# A nanobody against a bacterial cupin domain

The target was a bacterial (S)-ureidoglycine aminohydrolase cupin domain-containing protein, possibly one domain of it: MQEQNLLLANHCLAAASLALDYHDLPAAQTIAGQPRVGTALLGSLGGCNIGVWEMSPSISTDVESDEFFIVLFGDATVSFADGSPELQLSAGSVGHLRAGTATTWTVRQTLRKVYIA

The starting binder was this nanobody: QVQLVESGGGSVQAGGSLRLSCAASGSTSSIRIMGWFRQAPGKEREGVAALDLKYGTEYYADSVKGRFTVSLDNAKNTVYLQMNSLKPEDTALYYCAAFARNPDRSSLELFEKYWGQGTQVTVSA

Let's begin with the site. On the target, an exposed loop carried Ile31 and Ala32, with a helix at Ala27 and Ala28 just before it, and strands supplied Ile59 and Thr104. All three of the nanobody's binding loops, the CDRs, reached this surface. Residues are numbered sequentially along each chain, without an antibody numbering scheme.

The structures, and every verdict on whether binding rose, fell or held, came from computation rather than measurement. Each step mutated the best design so far, which we'll call the reference.

## CDR1 and CDR3 around the target's Ile31

The first step put methionine in place of Ile33 in CDR1 and serine in place of Arg105 in CDR3. Predicted affinity fell sharply. Ile33 had rested against the target's Ile31 and Ile59, and Arg105 against its Asp82 and Gly83. The variant could not be placed reliably, so either the longer, flexible methionine or the much shorter serine may have been responsible.

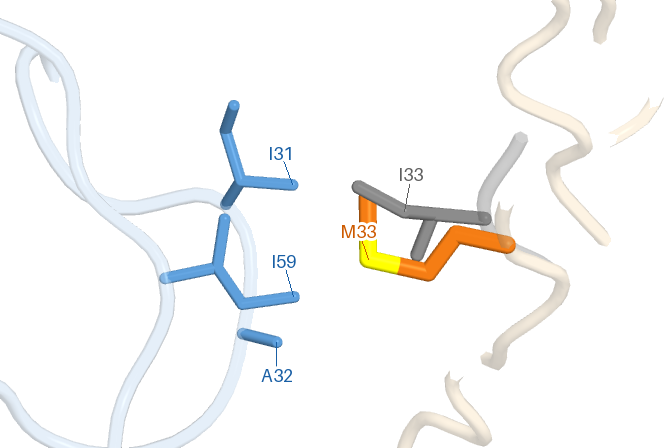
Methionine in place of Ile33, near the target's Ile31 and Ile59, with the old side chain gray, the new one orange and target residues blue. In every panel, a dashed line is a polar contact in that particular model; the text follows the consensus of the predictions, so the two can differ.

Next came aspartate in place of Glu109 and tryptophan in place of Phe111, both in CDR3. Computed binding went up, and this became the reference. Tryptophan kept phenylalanine's packing against the target's Ile31 and Thr104 and added a hydrogen bond to Thr104, something its ring NH makes possible. Glu109 had only grazed the target's Ala81, and aspartate made no lasting contact.

Elsewhere, framework residues Phe37 and Arg45 gained contact with the target's Ala27, while CDR2 lost polar links to its Glu86 and Val107. Tryptophan looked the likelier contributor, but the pairing left the credit shared.

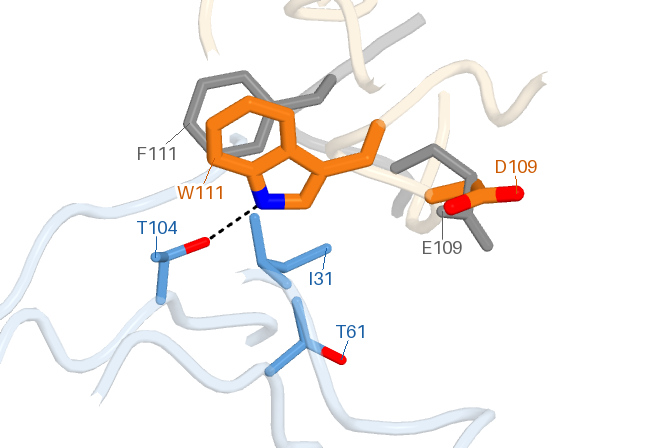
Tryptophan in place of Phe111 and aspartate in place of Glu109, with the target's Ile31, Thr61 and Thr104.

Threonine in place of Trp111, on its own, was predicted to be severely damaging. No convincing bound arrangement emerged. Threonine can form hydrogen bonds too, but it was probably too small to span the target's Ile31 and Thr104 as the ring had.

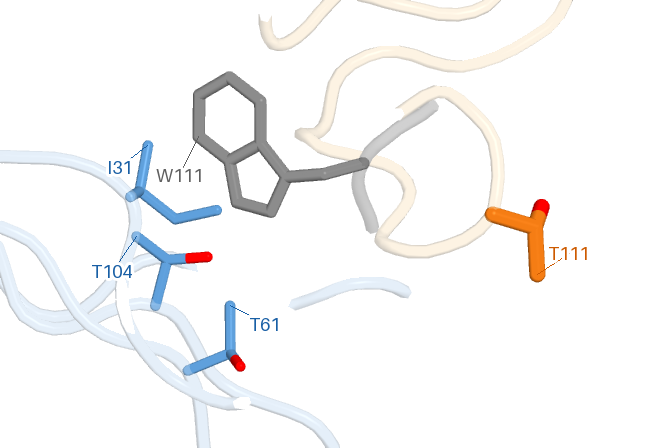
Threonine in place of Trp111, overlaid on the reference pose beside the target's Ile31 and Thr104.

The fourth step combined threonine in place of Trp111 with isoleucine in place of Lys113, also in CDR3. Computed binding dropped steeply. Lys113 had donated a hydrogen bond to the backbone of the target's Ala28, which an isoleucine side chain cannot do. The complex was left undefined, but threonine alone had already done that, so we learned little about the lysine.

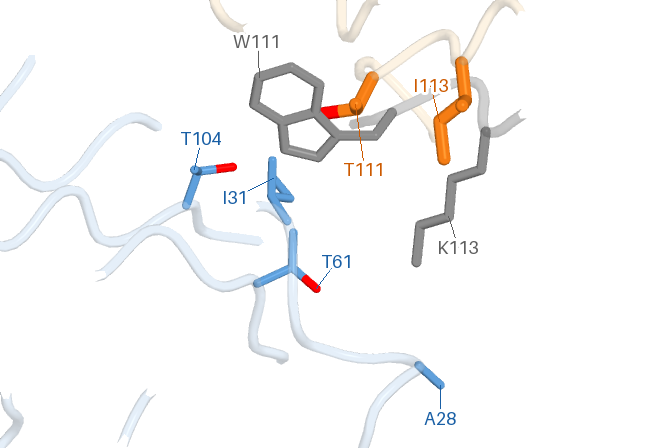
Threonine in place of Trp111 and isoleucine in place of Lys113, with the target's Ala28, Ile31 and Thr104.

With valine in place of both Leu110 and Trp111, predicted affinity fell a long way. Leu110 had lain against the target's Phe80, Ala81, Thr103 and Thr104. Valine kept both CDR3 positions hydrophobic but shortened their reach, and the nanobody found no dependable placement. Hydrophobic character alone was apparently not enough.

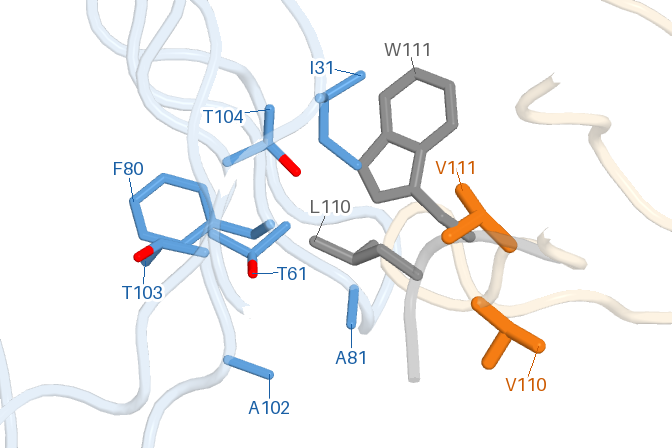
Valine in place of Leu110 and Trp111, overlaid on the reference pose near the target's Ile31, Phe80 and Thr104.

Proline in place of Ile33 in CDR1, with arginine in place of Ala50 in CDR2, was expected to hurt badly. The small Ala50 had sat against the target's Ala32, where a long, charged side chain might not fit. Proline, meanwhile, may have distorted the backbone facing the target's Ile31 and Ile59. Without a credible complex, both explanations stayed open.

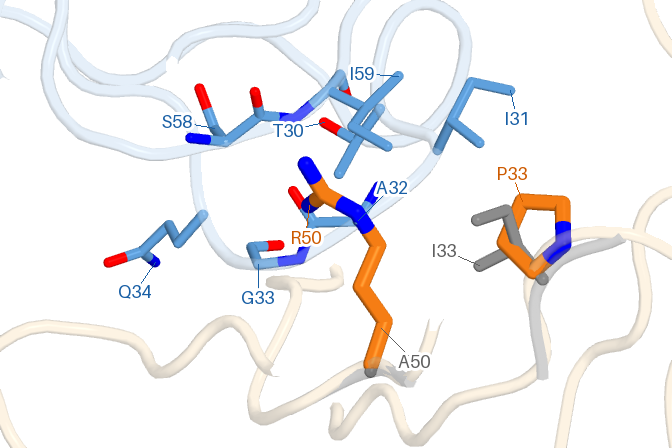
Proline in place of Ile33 and arginine in place of Ala50, overlaid on the reference pose by the target's Ile31, Ala32 and Ile59.

## CDR3 beside the target's Ala81, and CDR1 beside Ile59

Step seven put glycine in place of Leu108 and isoleucine in place of Leu110. Predicted affinity rose, and both CDR3 mutations were carried forward. Leu108 had touched the target's Ala102, whereas glycine only brushed Ala81, and Ile110 held none of leucine's contacts. Between them, however, Asp109 now hydrogen-bonded to the target's Ser79 and lay against Ser79 and Phe80.

Perhaps a flexible glycine and a differently branched neighbor let the loop settle with its aspartate toward the target. Notice that the new bond belonged to a residue this step had left alone.

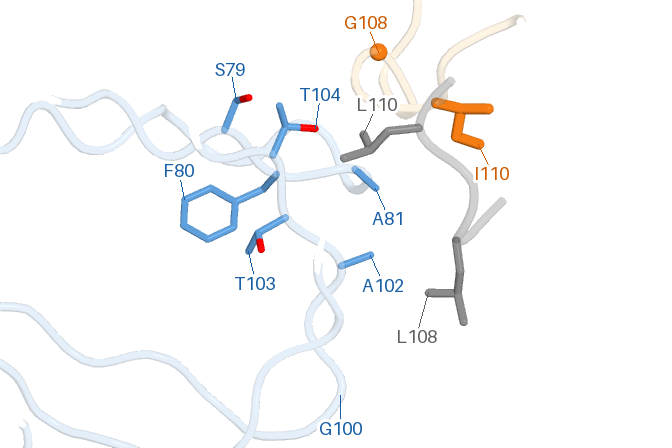
Glycine in place of Leu108 and isoleucine in place of Leu110, with the target's Ser79, Phe80, Ala81 and Ala102.

Valine in place of Ile33, a single mutation in CDR1, was predicted to be advantageous and joined the reference. Valine kept the contact with the target's Ile31 and gave up Ile59, so the contacts alone did not explain the gain. One possibility is that it fitted more comfortably while preserving isoleucine's branching next to the backbone, which methionine and proline lack.

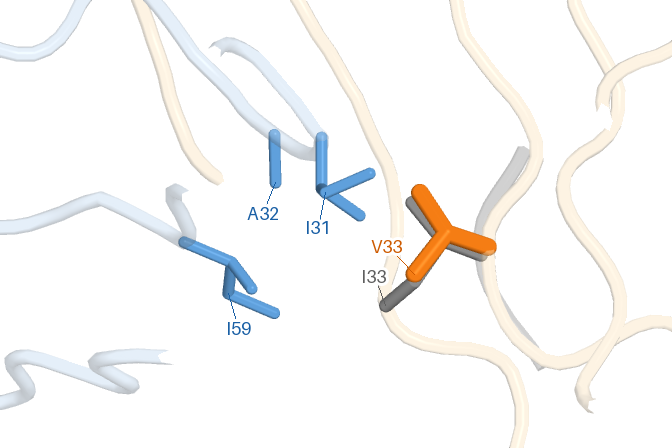
Valine in place of Ile33, with the target's Ile31, Ala32 and Ile59.

## CDR2 and CDR3 across the target's loop and strands

Then came tyrosine in place of Phe99 and serine in place of Asp109, both in CDR3. Computed binding went far down. In the reference, Phe99 pressed against the target's Ile31, while Asp109 by now touched Ala81 and hydrogen-bonded to both the backbone and side chain of Thr104. The variant had no trustworthy pose. Tyrosine may have pushed a hydroxyl into a nonpolar spot, or serine may have failed to replace the carboxylate's bonds.

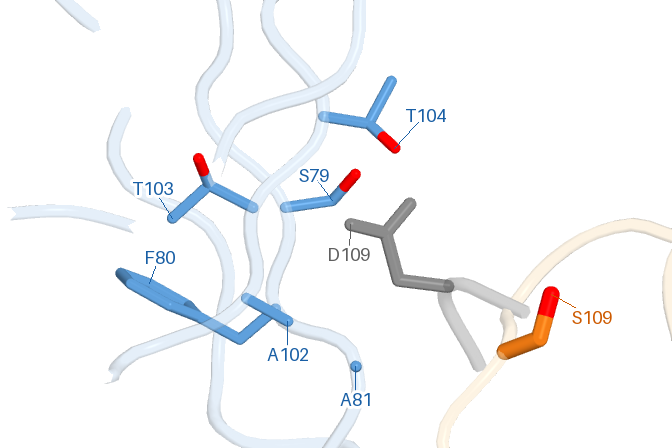
Serine in place of Asp109, overlaid on the reference pose near the target's Ala81 and Thr104.

Staying in CDR3, serine in place of Arg101 with leucine in place of Trp111 was predicted to be very damaging. Arg101 had only skimmed the target's Ser79, so serine had little contact to lose. Leucine, though, scarcely reached the target's Ile31 and lost Thr104 altogether. Asp109 also lost its Ala81 contact and one bond to Thr104. The binder's Asp52 gained packing against the target's Ile59, but on balance the changes pointed toward the missing tryptophan.

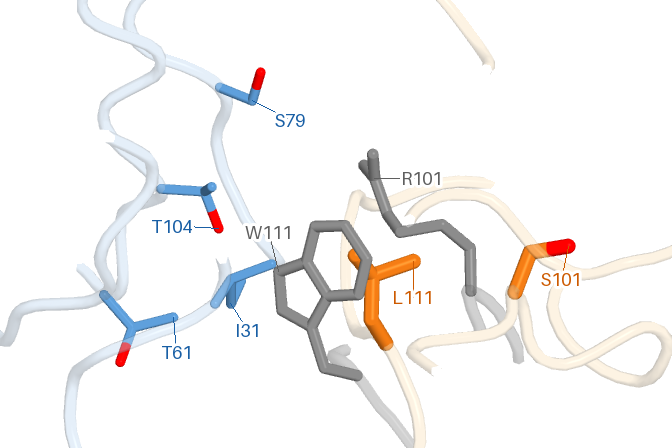
Leucine in place of Trp111 and serine in place of Arg101, with the target's Ile31, Ser79 and Thr104.

Glycine in place of Tyr59 in CDR2, together with glutamate in place of Asp109, sent predicted affinity sharply down. Tyr59 had covered the target's Ala32, Pro57, Ser58 and Ile59, and glycine had no side chain to offer that patch. Glutamate kept the charge, but its extra carbon may have misaligned the bonds to the target's Thr104. No reliable complex remained to tell these effects apart.

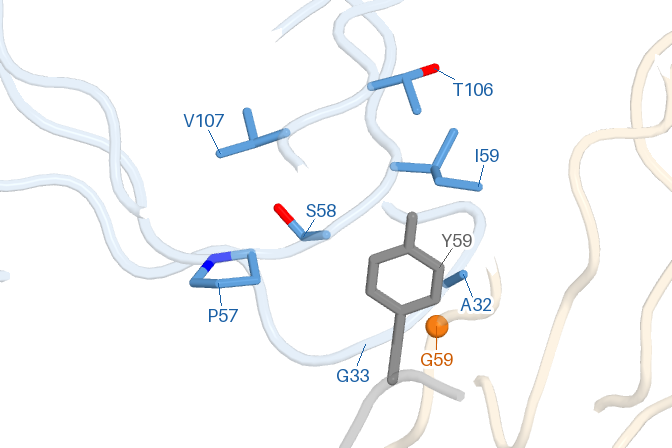
Glycine in place of Tyr59, with the target's Ala32, Pro57, Ser58 and Ile59.

The twelfth step, asparagine in place of Asp52 in CDR2 and histidine in place of Phe99, was expected to hurt greatly. Asp52 had made only glancing contact with the target's Ile59. That made the smaller, more polar ring facing the target's Ile31 the likelier cause, although the variant's placement was too uncertain to check.

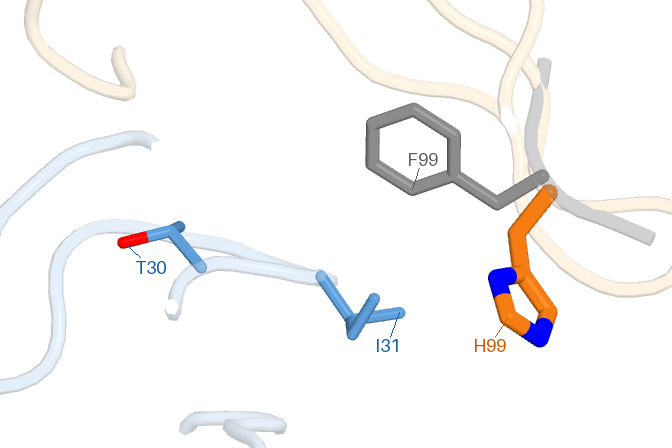
Histidine in place of Phe99, overlaid on the reference pose beside the target's Thr30 and Ile31.

With isoleucine in place of Phe99 and leucine in place of Trp111, computed binding fell heavily. Both new side chains still touched the target's Ile31, but position 111 lost its packing and hydrogen bond at Thr104. The framework also let go of the target's Ala27, and Asp109 of its Ala81. New contacts, including a salt bridge from the binder's Lys54 to the target's Glu86, did not compensate. The broad aromatic rings may have helped seat the whole nanobody.

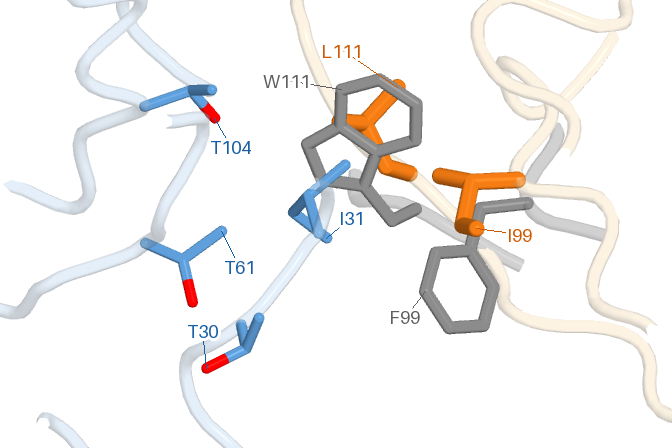
Isoleucine in place of Phe99 and leucine in place of Trp111, with the target's Thr30, Ile31 and Thr104.

Leucine in place of Phe99 and glutamate in place of Asp109 came next, and predicted affinity fell far below the reference. The pair kept a hydrophobic residue for the target's Ile31 and an acid for its Thr104, yet gave no settled complex. This suggested that exact shape or length mattered at one or both positions.

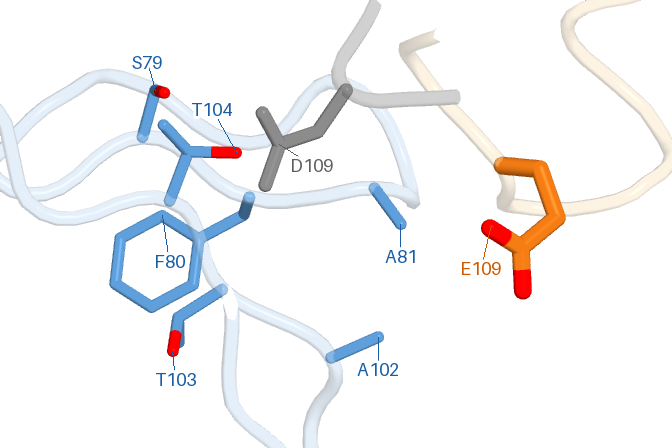
Glutamate in place of Asp109, overlaid on the reference pose near the target's Ala81 and Thr104.

Serine in place of Ala100 in CDR3 was predicted to be tolerated, with computed binding about level, and the reference stayed as it was. Neither residue made a lasting contact with the target, which probably explained the tolerance. Asp109 lost its bond to the side chain of the target's Thr104, so that particular bond seemed dispensable.

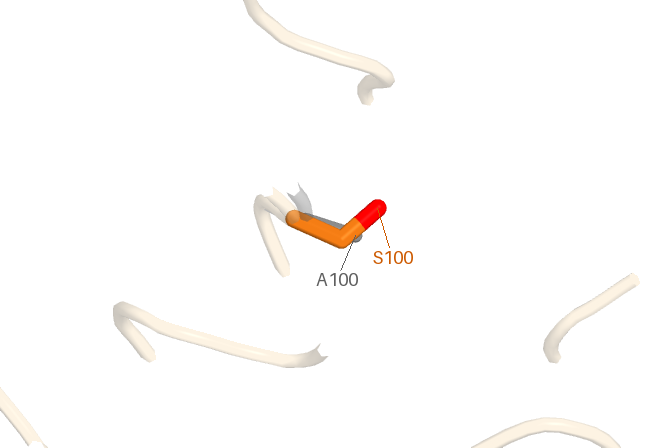
Serine in place of Ala100, with no target residue near enough to be drawn.

## The interface as a whole

The best design overall was the one from step eight: QVQLVESGGGSVQAGGSLRLSCAASGSTSSIRVMGWFRQAPGKEREGVAALDLKYGTEYYADSVKGRFTVSLDNAKNTVYLQMNSLKPEDTALYYCAAFARNPDRSSGDIWEKYWGQGTQVTVSA

It carried valine in place of Ile33, glycine in place of Leu108, aspartate in place of Glu109, isoleucine in place of Leu110 and tryptophan in place of Phe111. Its predicted affinity was far above that of the starting nanobody, and its interface was modelled with confidence.

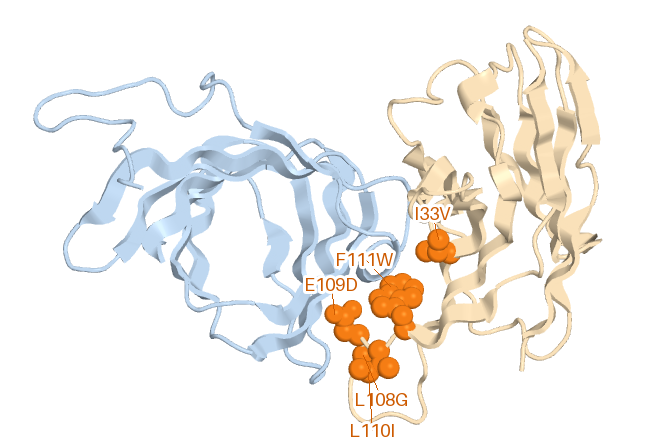
The final complex, with the target pale blue, the binder pale orange and side chains that differ from the start as orange spheres.

So what did this target want? The predictions favored a hydrophobic cluster around its Ile31, built from the binder's Val33, Phe99 and Trp111. Single mutations supported the compact valine at 33 and the large tryptophan at 111, which also hydrogen-bonded to the target's Thr104. Paired mutations gave less direct support for phenylalanine at 99, tyrosine at 59 over the target's Pro57 to Ile59, and a short acid at 109 facing Thr104, flanked by glycine and isoleucine.

Around that center, the binder's Ala50 met the target's Ala32, and Lys113 bonded to the backbone of its Ala28. Framework residues, never mutated here, reached the target's Ala27, Thr30, Gln34 and Arg36.

Above all, the predictions argued against a small or aliphatic residue at binder position 111. They also disfavored combinations that replaced Phe99, stripped the ring from 59, put serine or glutamate at 109, crowded 50 with arginine, or brought methionine or proline to 33.